User: The target is a Knr4/Smi1-like domain-containing protein from Actinomycetes.

Target sequence: MLAVSWRDVVLAVLPSATLAGGASAQAVAAAGERLGAALPEDLAELLRDTGGVRGRDGVAVVWPVERIVRDNLELRADAPSGALLFFGGGDTELVGCVPTDPSCGIVAWQRRTGERRTVATDLADYVTRALAGQNRG

Starting antibody Fv: VH: QVQLVQSGAEVKKPGASVKVSCKGSGYTFTYYIMHWVRQAPGQRLEWIGEINPSNGDTKYNQKFKGRVTLTVDISASTAYMELSSLRSEDTAVYYCARTFFFPAIGIWGQGTLVTVSS VL: DVVMTQSPLSLPVTPGEPASISCRSSQSLLNSNGNSLLNWYLQKPGQSPQLLIYGASNRASGVPDRFSGSGSGTDFTLKISRVEAEDVGVYYCMQSLHWPYTFGQGTKVEIK

Here is the predicted structure of the unmutated complex.
Amino acid sequence: MLAVSWRDVVLAVLPSATLAGGASAQAVAAAGERLGAALPEDLAELLRDTGGVRGRDGVAVVWPVERIVRDNLELRADAPSGALLFFGGGDTELVGCVPTDPSCGIVAWQRRTGERRTVATDLADYVTRALAGQNRG
Amino acid sequence: QVQLVQSGAEVKKPGASVKVSCKGSGYTFTYYIMHWVRQAPGQRLEWIGEINPSNGDTKYNQKFKGRVTLTVDISASTAYMELSSLRSEDTAVYYCARTFFFPAIGIWGQGTLVTVSS
Amino acid sequence: DVVMTQSPLSLPVTPGEPASISCRSSQSLLNSNGNSLLNWYLQKPGQSPQLLIYGASNRASGVPDRFSGSGSGTDFTLKISRVEAEDVGVYYCMQSLHWPYTFGQGTKVEIK
Repeated sequence: MLAVSWRDVVLAVLPSATLAGGASAQAVAAAGERLGAALPEDLAELLRDTGGVRGRDGVAVVWPVERIVRDNLELRADAPSGALLFFGGGDTELVGCVPTDPSCGIVAWQRRTGERRTVATDLADYVTRALAGQNRG
Repeated sequence: QVQLVQSGAEVKKPGASVKVSCKGSGYTFTYYIMHWVRQAPGQRLEWIGEINPSNGDTKYNQKFKGRVTLTVDISASTAYMELSSLRSEDTAVYYCARTFFFPAIGIWGQGTLVTVSS
Repeated sequence: DVVMTQSPLSLPVTPGEPASISCRSSQSLLNSNGNSLLNWYLQKPGQSPQLLIYGASNRASGVPDRFSGSGSGTDFTLKISRVEAEDVGVYYCMQSLHWPYTFGQGTKVEIK
């Protein structure tokens, strides 16, 4: 059996997706250092393989590693004990995971209400769902 | 360092309008809702409304019945509150305040005293 | 509008002693996840309000651990385990679940 790369997963769902060059292992490790914990392994692999995932019309599904670090540090300045690591979403809803409890899956955090809901079982499921929603176009 | 800096004190006559500015720095301006809150002398804090800088969406306390308008200038990282048809009971310190990560009001500006007198 | 009721309205304290402030809302403040959108602020004399506690029990960055919040739904408490001179001012609870956002009357904490 052949291992399936993140690039293969993305292009199988949305052949028109735009993928950048992957982040270096050093950049991903440095992100973990700055965030105070190593990134979850599946996210780290995705970032090394793709550098972030954009769908049709450049809609971000997974942010580049530099944005993940910057945005999470900014949000933590308010609440340093937060459990979530954000890697996607926009101005009304953020997408992330609970690194200390992978059974929570991938969650959406509604910024105006503070409500969170599970939107996918894991990163691969999230990426697949997010890109498949753009395939109808 | 997150900072909200408001425009200076205003003295107005009844029936006039006032526009208070609030410049944000040290954070990504479009990521956070900007709230406006006032405090009349010796009174509790009163929420006026909010604006989402990323899209201009607003929510107002109905108490102000269309007398208040909230706007933003993204390129200047500045929010504005305009209050029209001023009355003497509008005399208060007006605060801008950035939303917190959790839905709460977080960082506050220094306040702008608006005095309405004949 | 959701009515927020604080007690006491005036709280003279001796430095080093504990203090406790109650806040009650006229409606439940629980969101769909069971989090209470109840927040506590301190307005020191001549200053802007500062956020102390968010979501009933979580300290904002930089807030000393002598401040703690508790409660859920409609009944909430802010505690200061050992009051210091710098803790004087007016404490407000605020709810952020229901439009419009509303504040309590304030509790003035002062050194006796």

Advisor: All structures and outcomes here are computed rather than measured, so real binding may differ.

User: With H: and L: marking the heavy and light chains, target residues unprefixed, and each chain numbered sequentially, what does H:phenylalanine 101 to isoleucine do?

Advisor: Predicted affinity stays about level, so the parent, the best design so far, is kept. In CDR-H3, H:Phe101 rests against the target's hydrophobic Leu75, Phe86 and Trp109. Isoleucine packs only against Leu75, and its backbone hydrogen bond shifts from Asp78 to Trp109. An aromatic ring seems optional here.

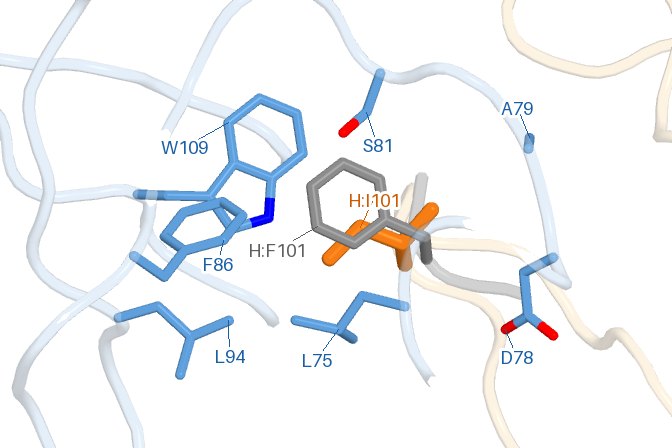
H:phenylalanine 101 (gray) to isoleucine (orange), with target residues including Leu75, Phe86 and Trp109 in blue. The close-ups each come from a single predicted structure, whose polar contacts are dashed; only those that persist from model to model count as bonds in the text.

User: What about L:serine 61 to lysine?

Advisor: The variant is predicted to bind about as well, and the parent stays. L:Ser61 in CDR-L2 hydrogen-bonds to the backbone of Ala77 and Asp78, whereas lysine only grazes them. The bond from H:Tyr32 to Glu74 also goes, suggesting that these bonds contribute little.

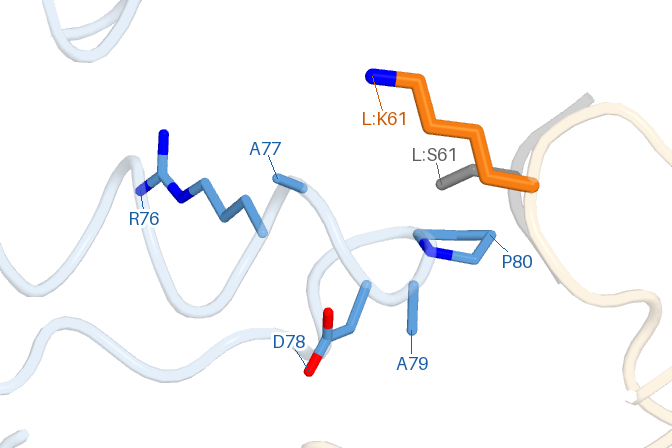
L:serine 61 to lysine, beside Ala77 and Asp78.

User: What if H:phenylalanine 100 to methionine, H:phenylalanine 101 to isoleucine and L:tryptophan 99 to aspartate come together?

Advisor: Predicted affinity rises, and this variant becomes the parent. H:Met100 keeps the contacts with Asp78 and Ala79, while H:Ile101 lies against Leu75, Ala79, Phe86 and Trp109. In CDR-L3, L:Trp99 has no consistent partner, but L:Asp99 forms a salt bridge with Arg112. H:Ile33 and H:Glu50 also settle against that arginine as H:Pro103 leaves it. The new charge pair is a plausible cause, though this variant alone cannot separate the mutations.

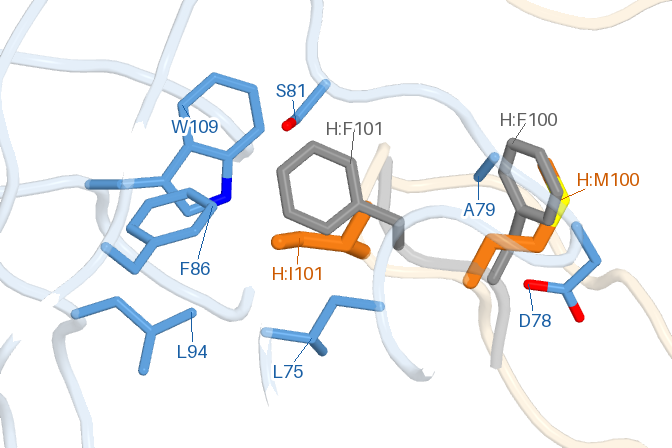
H:phenylalanine 100 to methionine and H:phenylalanine 101 to isoleucine, with Leu75, Asp78, Ala79, Phe86 and Trp109.

User: And taking L:aspartate 99 to tryptophan on its own?

Advisor: Predicted affinity falls, so aspartate stays. Tryptophan leans on Arg112 but cannot form the salt bridge, and H:Glu50 and H:Lys59 lose their packing against that residue. This reversal isolates position 99 and supports a benefit from negative charge there.

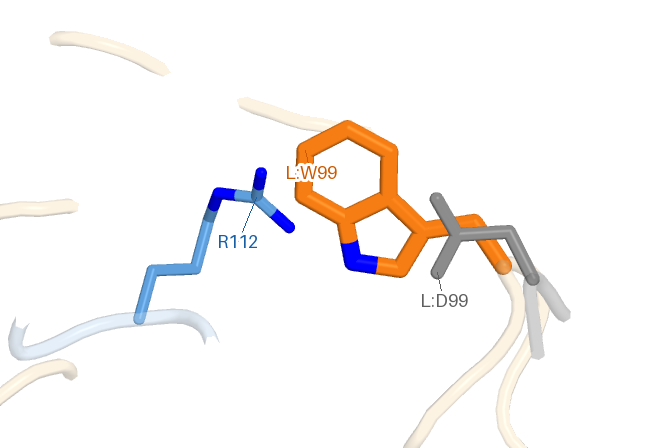
L:aspartate 99 to tryptophan, next to Arg112.

User: How does H:serine 54 to arginine fare?

Advisor: It is predicted to bind worse and is dropped. H:Ser54 in CDR-H2 touches Asp91 and hydrogen-bonds to its backbone. Arginine gains a salt bridge with Asp91 and a bond to the Gly90 backbone, but brings its charge near Arg67 and Arg111. That repulsion probably outweighs the gains.

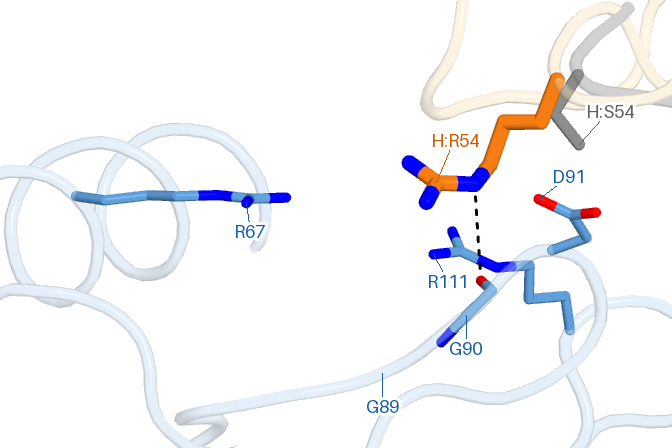
H:serine 54 to arginine, among Arg67, Gly90, Asp91 and Arg111.

User: What comes of H:tyrosine 32 to glutamate, H:glutamate 50 to tyrosine and H:proline 103 to arginine?

Advisor: Predicted affinity decreases sharply, and the parent is kept. In the parent, H:Tyr32 covers Glu74 and Leu75, H:Glu50 pairs with Arg112, and H:Pro103 sits against Thr113 and Gly114. The variant cannot be placed reliably, so its contacts are unknown. Losing a salt bridge and putting an acid near Glu74 could both hurt.

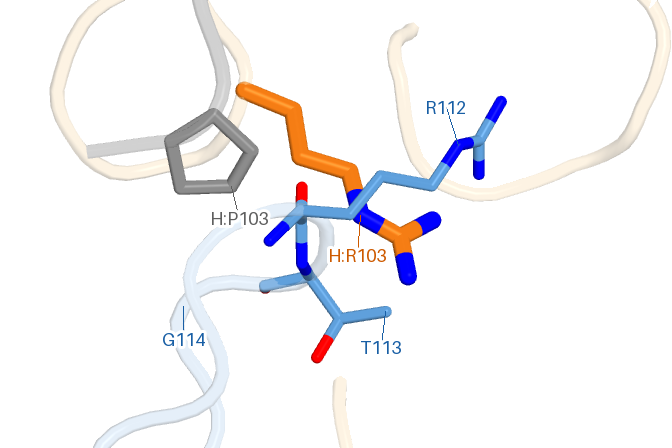
H:proline 103 to arginine, overlaid on the parent's pose near Arg112, Thr113 and Gly114.

User: And H:serine 54 to aspartate with L:tyrosine 54 to histidine and L:aspartate 99 to asparagine?

Advisor: This combination is predicted to bind far worse and is set aside. Its position on the target is uncertain, leaving only the parent to reason from. Asparagine removes a charge that pairs with Arg112, and H:Asp54 might repel Asp91. The framework residue L:Tyr54 only brushes Ala79 and Pro80, but no mutation can be singled out or cleared.

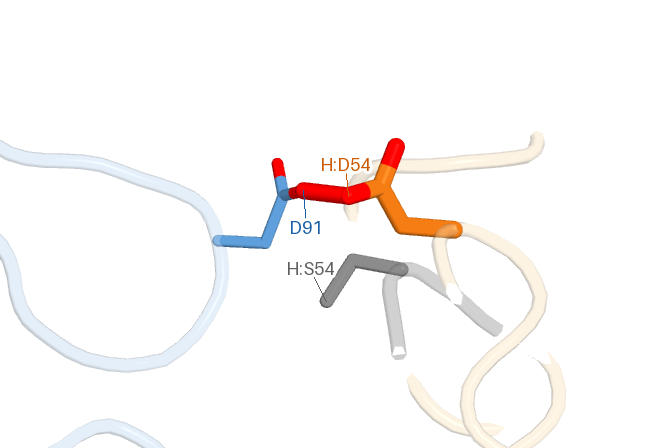
H:serine 54 to aspartate, with Asp91.

User: What does H:tyrosine 31 to glutamate do?

Advisor: Predicted affinity falls steeply, so the parent stands. H:Tyr31 in CDR-H1 lies against Asp71 on a target helix and hydrogen-bonds to it. Glutamate makes salt bridges with Arg67 and Arg70, yet sits close to Asp71 and Glu74, and CDR-H2 loses contacts with Asp91. The acidic neighbours appear to matter more than the new charge pairs.

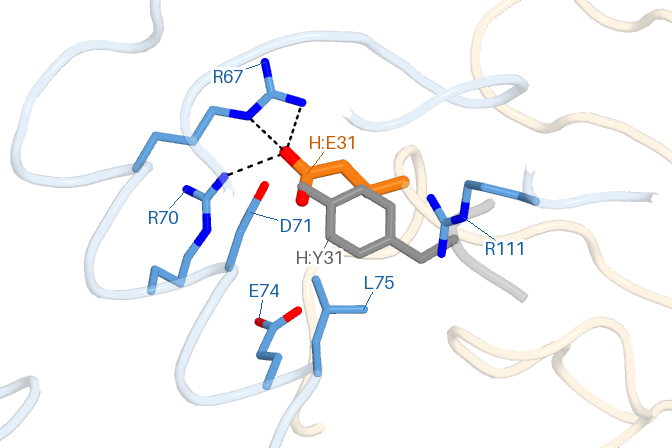
H:tyrosine 31 to glutamate, facing Arg67, Arg70, Asp71 and Glu74.

User: How about H:tyrosine 32 to arginine?

Advisor: Predicted affinity decreases, and the mutation is left out. Arginine forms a salt bridge with Asp78 and bonds to the Glu74 backbone, but gives up the ring's packing against Glu74 and Leu75. Covering this stretch of helix seems more valuable than matching a nearby charge.

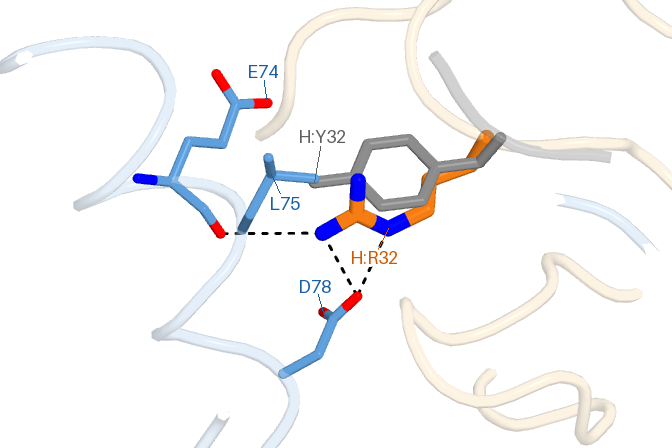
H:tyrosine 32 to arginine, near Glu74, Leu75 and Asp78.

User: And H:serine 54 to alanine?

Advisor: There is little change in predicted affinity, and serine is retained. Alanine still touches Asp91 but lacks the hydrogen bond to its backbone. Given the arginine result, being small and uncharged may count for more here than carrying a hydroxyl.

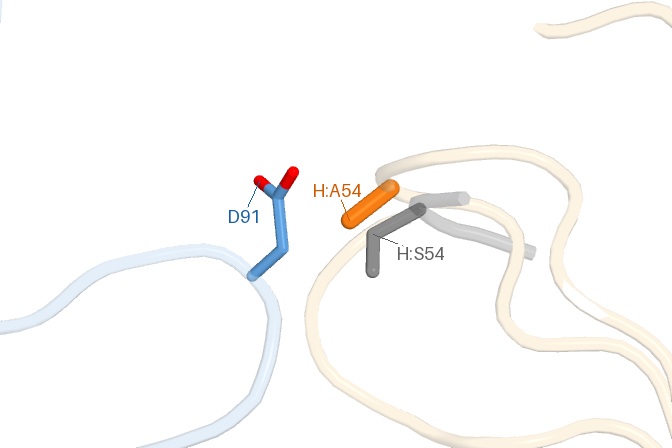
H:serine 54 to alanine, beside Asp91.

User: What happens with H:tyrosine 31 to leucine?

Advisor: The variant is predicted to bind better and becomes the parent. Leucine loses the hydrogen bond to Asp71 but extends its packing from Asp71 to Glu74 and Leu75. The backbone bond to Arg111 persists, and H:Ile101 gains one to Trp109. A branched nonpolar side chain probably fits this helix face more closely, without the repulsion glutamate meets.

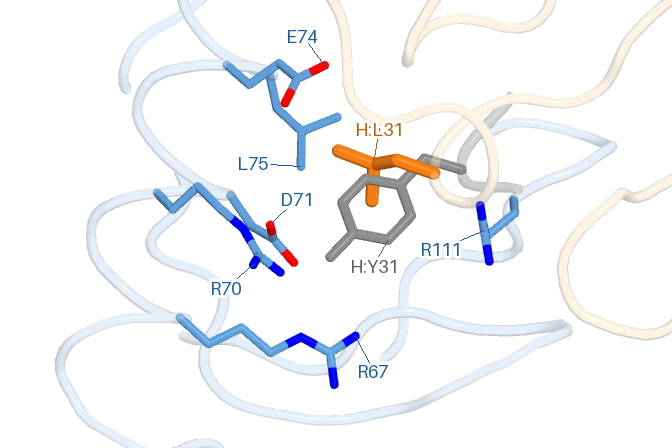
H:tyrosine 31 to leucine, with Asp71, Glu74, Leu75 and Arg111.

User: What about H:threonine 28 to tyrosine?

Advisor: Predicted affinity falls, so threonine remains. H:Thr28 in CDR-H1 hydrogen-bonds to Glu74 through both backbone and side chain. Tyrosine keeps the backbone bond and rests against Arg70, which apparently does not make up for losing the short, well-placed hydroxyl.

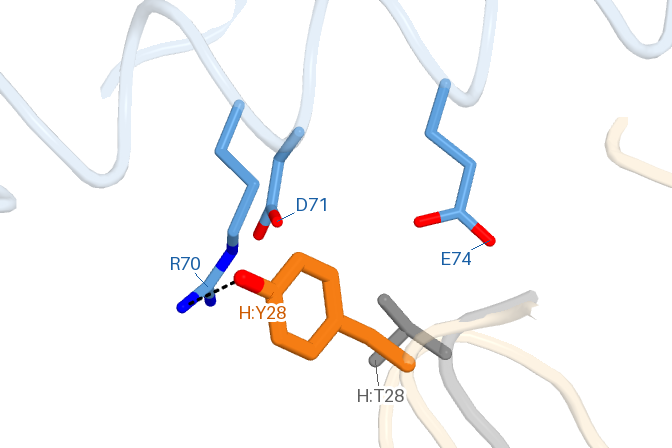
H:threonine 28 to tyrosine, near Arg70, Asp71 and Glu74.

User: And H:tyrosine 27 to phenylalanine?

Advisor: Predicted affinity holds roughly steady, leaving the parent in place. Either ring only skims Glu74, so the hydroxyl seems to have little role at the interface. H:Tyr32 gains a hydrogen bond to Glu74 without evident benefit.

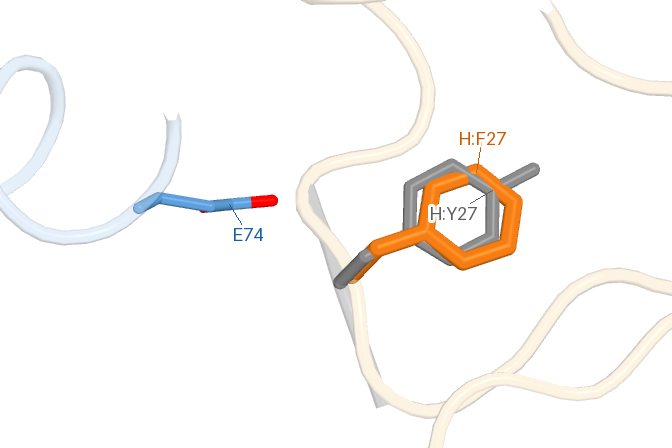
H:tyrosine 27 to phenylalanine, with Glu74.

User: How do H:glutamate 50 to arginine, H:proline 103 to isoleucine and L:tyrosine 54 to alanine fare together?

Advisor: The variant is predicted to bind much worse and is discarded. No dependable arrangement of the complex emerges. Judging from the parent, H:Arg50 would replace attraction to Arg112 with repulsion, isoleucine could disturb the fit against Thr113 and Gly114, and alanine would remove the ring touching Ala79. Their separate effects are unresolved.

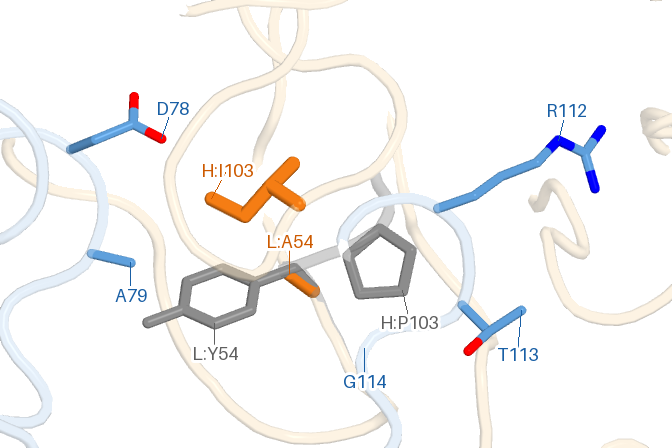
H:proline 103 to isoleucine and L:tyrosine 54 to alanine, superimposed on the parent's pose with Ala79, Thr113 and Gly114.

User: What does H:tyrosine 32 to phenylalanine do?

Advisor: Predicted affinity increases, making this the parent. Both rings lie against Glu74 and Leu75, so the local contacts do not explain the gain. Tyrosine's hydroxyl has no bond to the target in the preceding parent, and removing it may make the ring easier to bury. Elsewhere, H:Asn55 bonds to Asp91, L:Asn31 bonds to the Thr113 backbone, and H:Pro103 replaces H:Ile33 against Arg112, while H:Ile101 loses a backbone bond to Asp78.

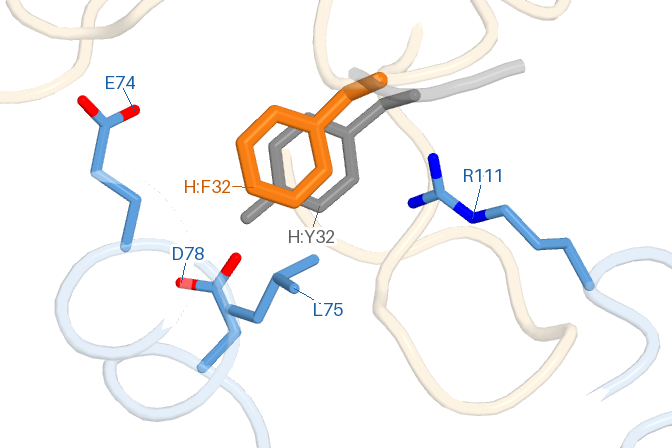
H:tyrosine 32 to phenylalanine, beside Glu74 and Leu75.

User: What about H:tyrosine 27 to phenylalanine, H:arginine 98 to methionine and L:asparagine 33 to arginine?

Advisor: Predicted affinity falls a long way, and the parent is kept. The variant's placement is too uncertain to read contacts from. Methionine cannot keep the salt bridge from H:Arg98 to Asp78, and arginine may disrupt the hold of L:Asn33 on Glu115 and the Arg116 backbone. These are likelier causes than H:Phe27, which is neutral alone in an earlier parent.

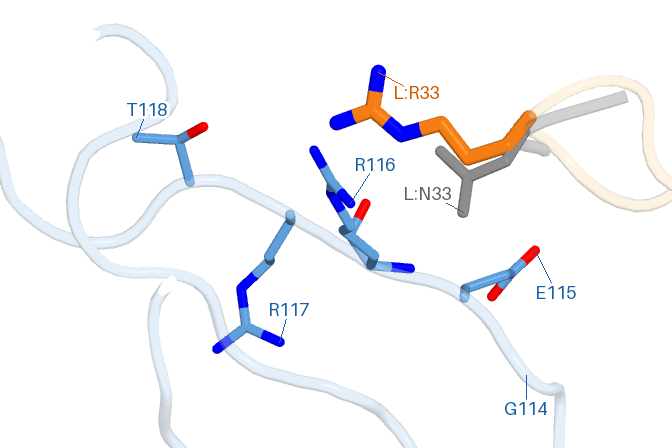
L:asparagine 33 to arginine, overlaid on the parent's pose near Glu115, Arg116 and Arg117.

User: Which design comes out best, and what does this target want from a binder?

Advisor: The best carries H:Leu31, H:Phe32, H:Met100, H:Ile101 and L:Asp99, and is predicted to bind far better than the start.

Its sequence: VH: QVQLVQSGAEVKKPGASVKVSCKGSGYTFTLFIMHWVRQAPGQRLEWIGEINPSNGDTKYNQKFKGRVTLTVDISASTAYMELSSLRSEDTAVYYCARTMIFPAIGIWGQGTLVTVSS VL: DVVMTQSPLSLPVTPGEPASISCRSSQSLLNSNGNSLLNWYLQKPGQSPQLLIYGASNRASGVPDRFSGSGSGTDFTLKISRVEAEDVGVYYCMQSLHDPYTFGQGTKVEIK

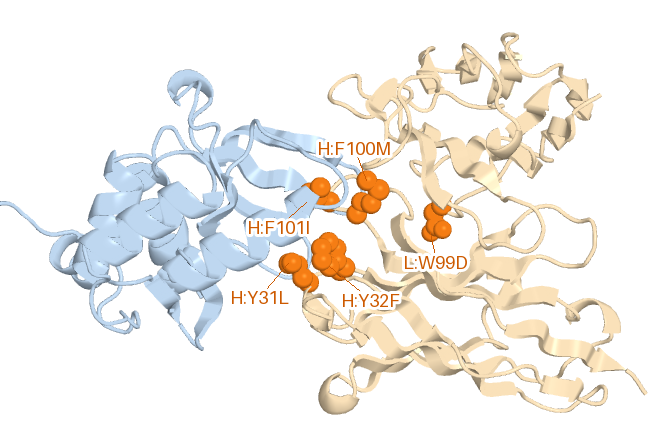
The whole complex, with the target pale blue, the binder pale orange and side chains that differ from the start as orange spheres.

The predictions favor nonpolar side chains along the helix bearing Asp71, Glu74 and Leu75: leucine at H:31 and phenylalanine at H:32, with H:Thr28 bonding to Glu74. At H:101, either isoleucine or phenylalanine suits the patch of Leu75, Phe86 and Trp109, while H:54 accepts small, neutral residues.

They also favor acids around Arg112, most clearly L:Asp99. H:Glu50 at that arginine, H:Arg98 at Asp78, and H:Pro103 and L:Asn33 along Thr113 to Arg116 look worth keeping, though they are changed only in combinations.

The predictions argue against glutamate at H:31, arginine at H:32 or H:54, and tyrosine at H:28. Acids and bases lie close together on this surface, so a new salt bridge can lower predicted affinity when it comes with a like-charged neighbour or lost packing.